# A minibinder for the helical face of a LigA domain protein

The binder covers a largely helical surface on an extradiol ring-cleavage dioxygenase LigAB LigA subunit domain-containing protein from a Chloroflexota bacterium. This surface presents two tryptophans, a methionine and several threonines, along with a few charged side chains.

Target sequence: MSLRALIDVTTKLMTDGEYRNLLVNDPEAALGQFNLSPGEREAVRSRDQWLLEECGLEEWTARWMTSLR

Starting binder, 78 residues: SSNSSSEEDALEIFIAVQLLIAHVRELRRAKKEGDPKEVERAKSILRKLAKVLEEYVKKNPNDVPAKQALETVRKVLA

Co-folded model of the target and the binder:
Amino acid sequence: MSLRALIDVTTKLMTDGEYRNLLVNDPEAALGQFNLSPGEREAVRSRDQWLLEECGLEEWTARWMTSLR
Amino acid sequence: SSNSSSEEDALEIFIAVQLLIAHVRELRRAKKEGDPKEVERAKSILRKLAKVLEEYVKKNPNDVPAKQALETVRKVLA
């Protein structure tokens, strides 16, 4: 399980509005850029706080990710 | 929420600072290891985070911790 990849995705979500759109429109393309485990991919695709925290993401960071549009 | 405000902006900046710390550590490691590709990757990420901080500081000029974080990342990138 690689927390570094999850941090990189979080950073790209914060810094790149086009990436946010790509995640909504083509999640496989967006997430395939990162070395995420299957559990991490599902957590980010769903933006589910429980799943994100199970992957090791800090509570406030997970909450921030679930609030994105 | 869509009616967020300074509180949602503050959460975003709190997360941005945590991400900045993580990527500064990566930059320092890459410099010590002599890995110029990782140095440039970390710098590129830090420039993007600096942009997030710049936009926030424009809207919140009285947030001293955010201004200090922005100054810190600029020094690291210099």

Nothing here has been assayed: all structures and effects on binding are a model's predictions.

The binder meets the target through its helices 1 and 2. Each round makes one or more swaps in the template, the best design so far, and is judged against it. Target residues are always labelled as such; all others are the binder's.

## The central face and its rims

Round 1 combines E12R, I15L, L19M and L49E, and the design is predicted to bind far worse. No reliable pose emerges, so only the old contacts offer clues. E12 forms a salt bridge with target R20, which an arginine would probably repel, and L49E puts a charge where leucine rests against target T11 and T15. The other swaps reshape side chains that touch target M14. None can be blamed individually.

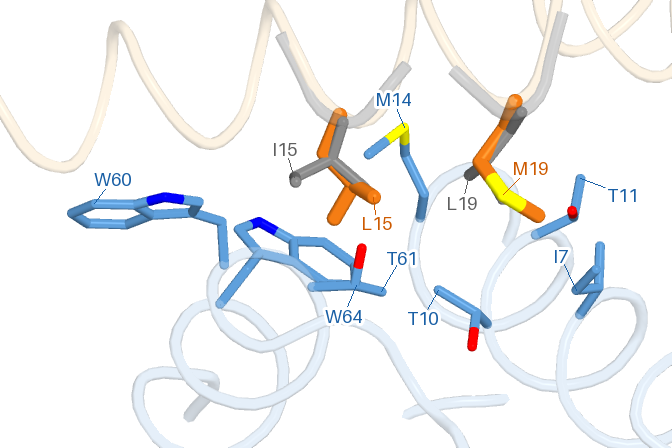
I15L and L19M laid onto the template's pose near target T11, M14 and W64, with old side chains gray, new ones orange and target residues blue. Each close-up shows one of several predicted models, with close polar atoms joined by dashes; the discussion ignores those that don't recur across predictions.

Round 2 brings F14R, I15P, E26W and I45T, and the modelled interaction gets stronger. R14 lies against target W60 and T45 against target T11, where their predecessors only graze. W26 trades a salt bridge with target R4 for packing against target R4 and I7. P15 keeps target T61 and W64 but gives up target M14 and W60.

Elsewhere, E7 pairs with target R63, Q18 reaches target E58 and H23 reaches target I7, while E12 leaves target M14. Broader packing may explain the gain, though the round isolates no swap. All four enter the template.

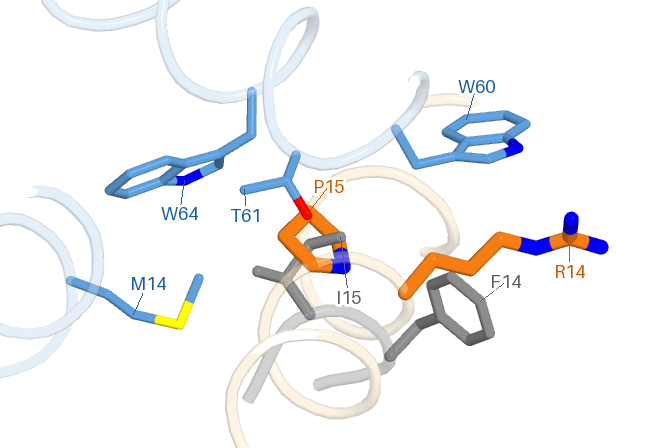
I15P and F14R beside target M14, W60, T61 and W64.

Round 3 tries W26D, which is predicted to be harmful. Tryptophan covers target R4 and I7, whereas aspartate only brushes the arginine. A complementary charge seems a poor exchange for a broad ring that can bury nonpolar surface.

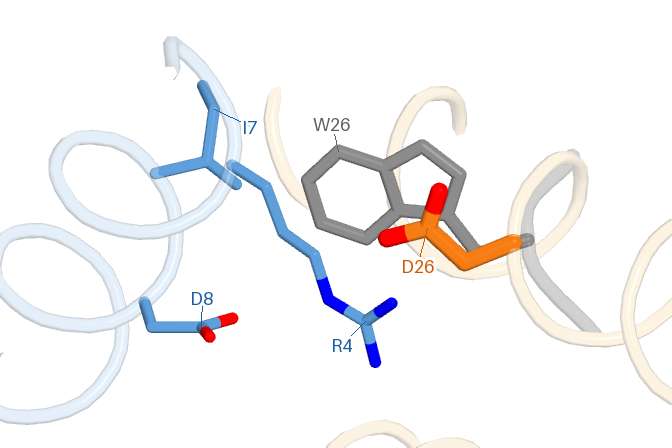
W26D beside target R4, I7 and D8.

Round 4 makes E7R, A10I, P15L and K48R, and the modelled interaction gets much weaker. Position 7 loses its salt bridge with target R63, and position 10 its contact with target W60. L15 adds target T10 and M14, and R48 stays on target T15. E12 regains target M14, but Q18 and H23 let go of target E58 and I7, respectively. The charge reversal may matter, or the larger leucine may displace the helix.

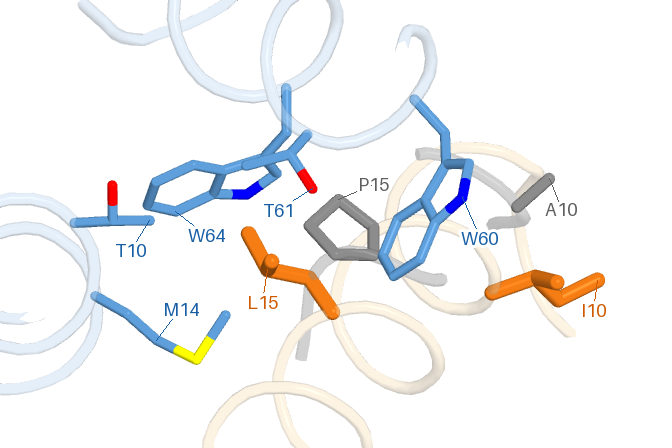
P15L and A10I with target T10, M14, W60, T61 and W64.

With R14K, A16P, E38V and K48W, the round 5 design is predicted to bind far more weakly. It cannot be placed on the target with confidence. In the template, these positions meet target W60, M14, R4 and T15, respectively. A second proline directly after P15 could distort helix 1, valine cannot keep E38's salt bridge, and tryptophan may be too bulky at 48.

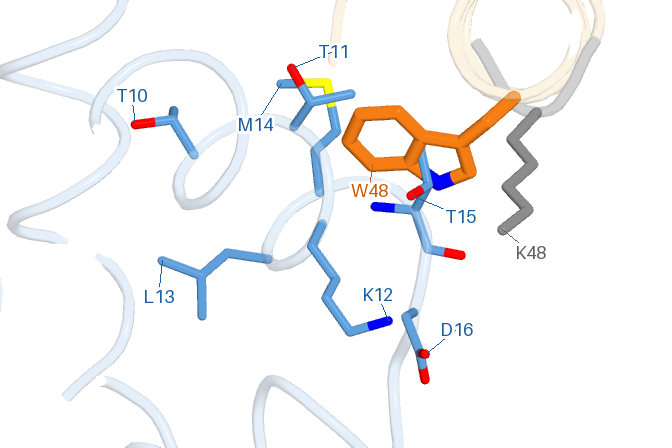
K48W laid onto the template's pose, beside the target stretch from T10 to D16.

## Around the target's tryptophans and methionine

In round 6, L11I makes the modelled interaction weaker. Leucine nestles against target W60, R63 and W64, while isoleucine keeps just a glancing touch on target W64. The two are equal in size, so the loss probably reflects shape: isoleucine branches closer to the backbone and reaches less of this patch.

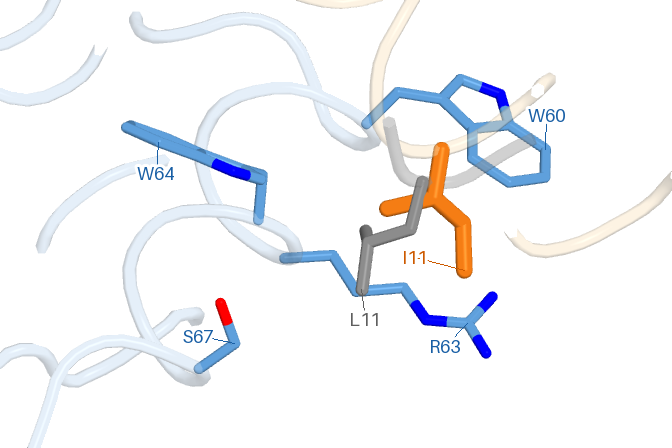
L11I beside target W60, R63 and W64.

Round 7 joins L11Y, Q18R, L19N and H23L, a set predicted to be very harmful. No dependable pose is found. The swaps alter L11's fit at the target's tryptophans and Q18's at target E58, put a polar amide where L19 covers target I7, T10, T11 and M14, and remove H23's means of hydrogen bonding to target T11. Any of these could contribute.

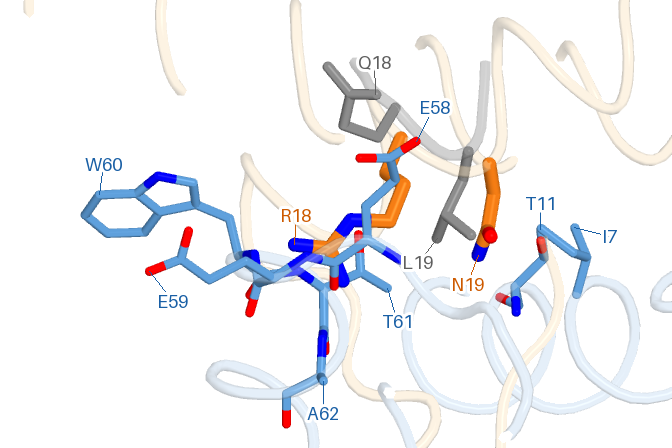
L19N and Q18R laid onto the template's pose near target I7, T11, E58 and T61.

Round 8 tests R14N, and the design is predicted to bind worse. Both side chains contact target W60, so the contacts do not explain the loss. Arginine's length and positive charge may suit an aromatic ring better than a short, neutral amide does.

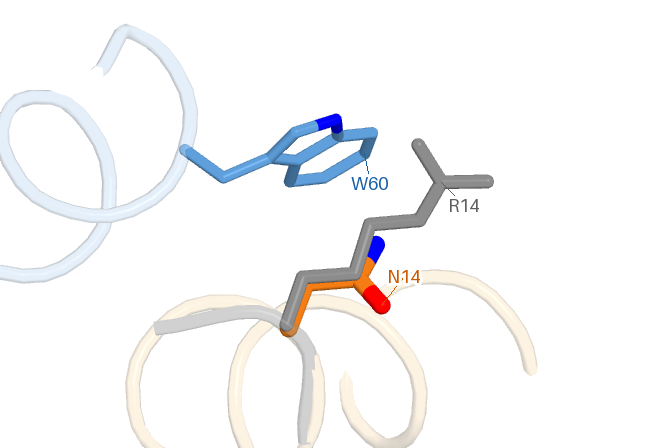
R14N beside target W60.

A16L, in round 9, is predicted to be harmless but no help. Alanine already touches target M14, and leucine finds no further partner. The template keeps A16.

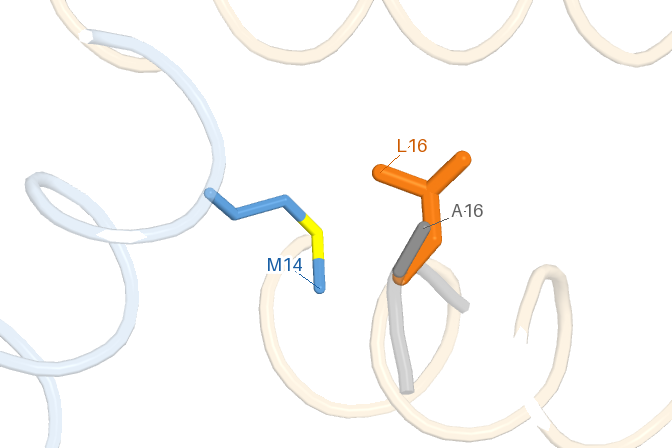
A16L beside target M14.

## Along the target helix from I7 to M14

Round 10 makes L19I, and predicted binding weakens. Isoleucine holds target I7, T10 and M14 but loses target T11. I13 now meets target M14, and Q18 reaches target L57 and the backbone of target G56. Meanwhile, E7 loses target R63, and L11 comes off target R63 and W64. Such scattered changes suggest that the new branching shifts the whole helix.

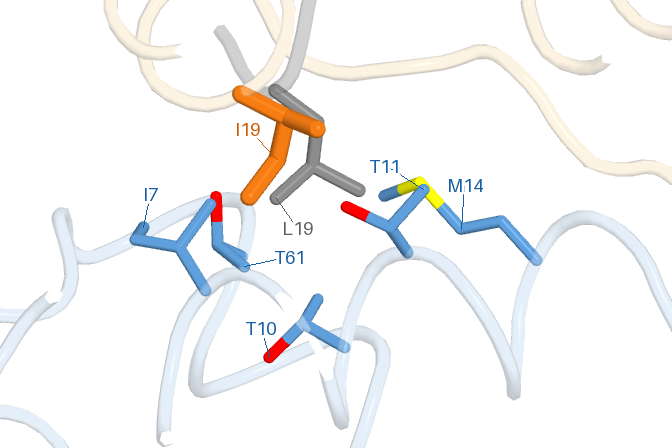
L19I among target I7, T10, T11, M14 and T61.

Round 11 puts L19K at the same position, and the design is predicted to bind much worse. No trustworthy pose remains. Leucine sits among the target's uncharged isoleucine, threonines and methionine, where lysine would probably have to shed water with no opposite charge to compensate.

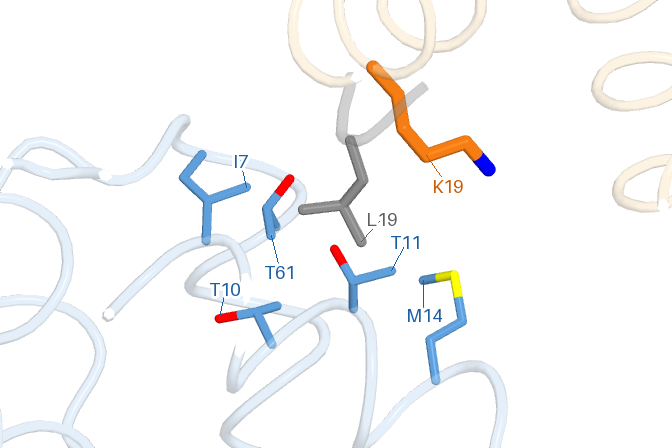
L19K laid onto the template's pose among target I7, T10, T11, M14 and T61.

Round 12 tries A22I, and the design is predicted to bind more tightly. Both residues touch target I7, but the larger hydrocarbon plausibly covers it more fully. E12 gains target W64 and P15 gains target M14, while E7's salt bridge with target R63 and H23's contact with target I7 disappear. I22 joins the template.

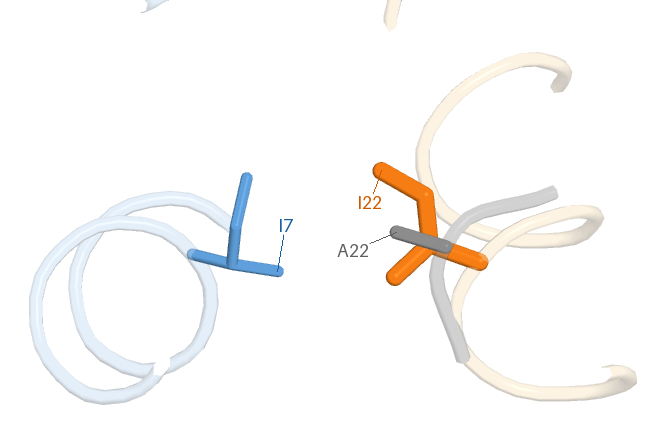
A22I beside target I7.

## Around target T61

Round 13 makes Q18M, leaving the modelled interaction about as strong as before. Glutamine only skims target E58 and T61 in this template, and methionine settles against target E58. A nonpolar contact with a charged loop residue may be worth little. Q18 stays.

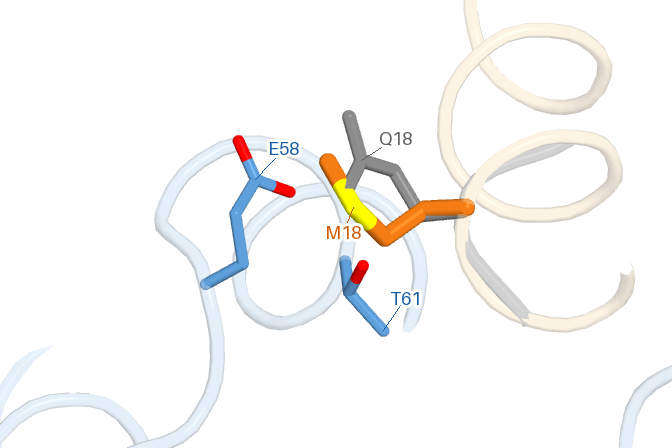
Q18M beside target E58 and T61.

P15V, in round 14, is predicted to be helpful. Valine retains target M14, T61 and W64, though not target W60, which proline touches in this template. Q18 gains a hydrogen bond to target T61, and L19 loses target I7. Valine restores the backbone NH that proline lacks, so a more regular helix, still with a compact side chain, may account for the gain. V15 is carried forward.

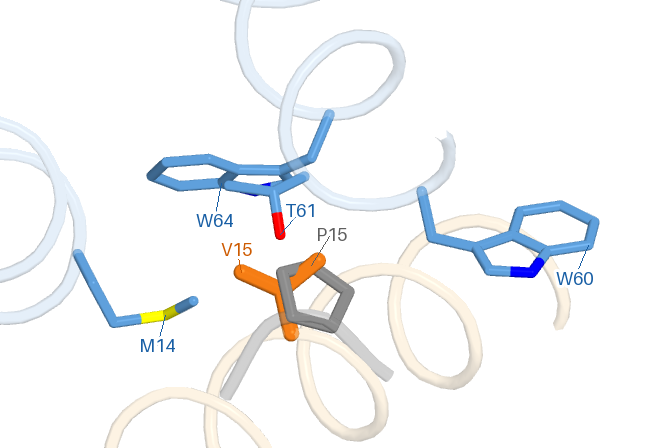
P15V among target M14, W60, T61 and W64.

## Helix 3 and the interface margins

Round 15 tests Q68A, and predicted binding is essentially unchanged. Neither side chain at this helix 3 position makes lasting contact with the target. The template retains Q68.

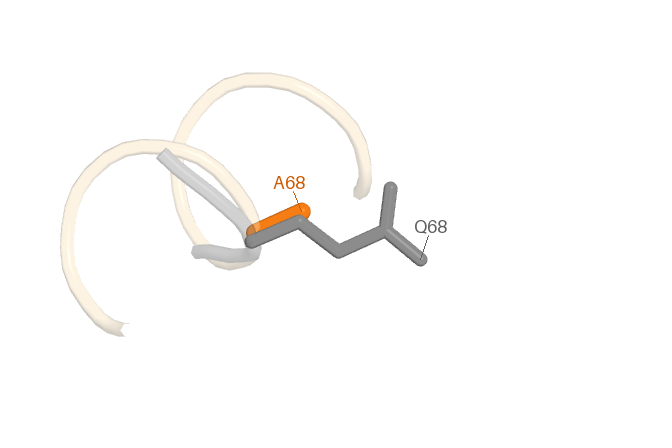
Q68A, with no target residue near enough to be drawn.

Round 16 applies W26D to the current template, and the modelled interaction gets weaker. This time aspartate forms a salt bridge with target R4, replacing the ring's packing against target R4 and I7. However, E38 loses its own bridge to that arginine, L49 leaves target T11 and V52 leaves target T15. Together with round 3, this suggests that covering surface matters more here than pairing charges.

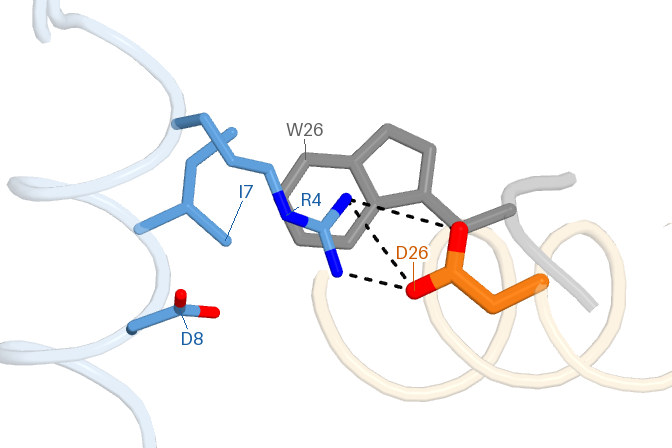
W26D with target R4, I7 and D8.

Round 17 applies L11I to the current template, where it is predicted to be harmless, with no gain. Isoleucine gives up target W60 and R63 but rests against target W64, which it only grazes in round 6. That contact may explain the milder result, so a swap's cost appears to depend on its surroundings. L11 stays.

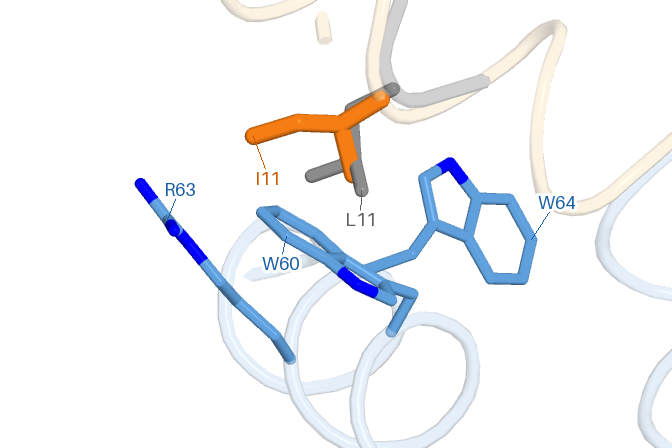
L11I with target W60, R63 and W64.

## The whole interface

The best design is the round 14 template, predicted to bind far better than the start, with a confidently modelled interface. Its net swaps are F14R, I15V, A22I, E26W and I45T.

Final binder: SSNSSSEEDALEIRVAVQLLIIHVRWLRRAKKEGDPKEVERAKSTLRKLAKVLEEYVKKNPNDVPAKQALETVRKVLA

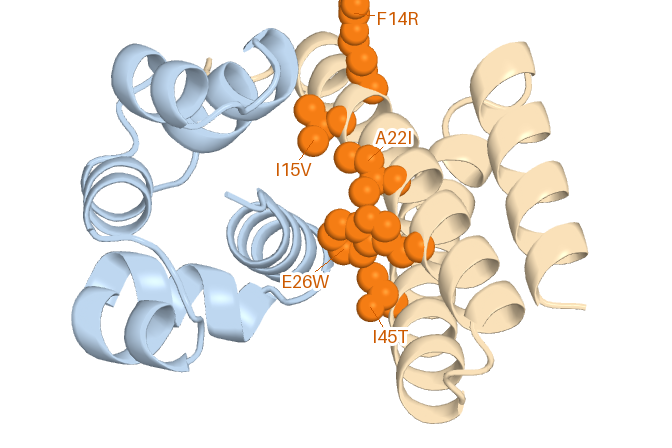
The final complex, with the target pale blue, the binder pale orange and side chains that differ from the start as orange spheres.

The predictions favor a closely fitted, mostly nonpolar face on helix 1. It needs a compact valine at 15 against target M14, T61 and W64, leucine at 19 against target T10, T11 and M14, isoleucine at 22 on target I7, and a broad aromatic ring at 26 over target R4 and I7. At the target's tryptophans, leucine is the safer choice at 11, and arginine is preferred to asparagine at 14.

Polar contacts border this face, though their individual worth is not established. E12, E38 and R41 pair with target R20, R4 and D8, respectively, and Q18 and H23 hydrogen bond to target T61 and T11. From helix 2, K48, L49 and V52 cover target T15.

The predictions argue most clearly against lysine at 19, and also against isoleucine there, aspartate at 26, and proline in place of valine at 15. The single swaps tried at 16, 18 and 68 offer no predicted benefit.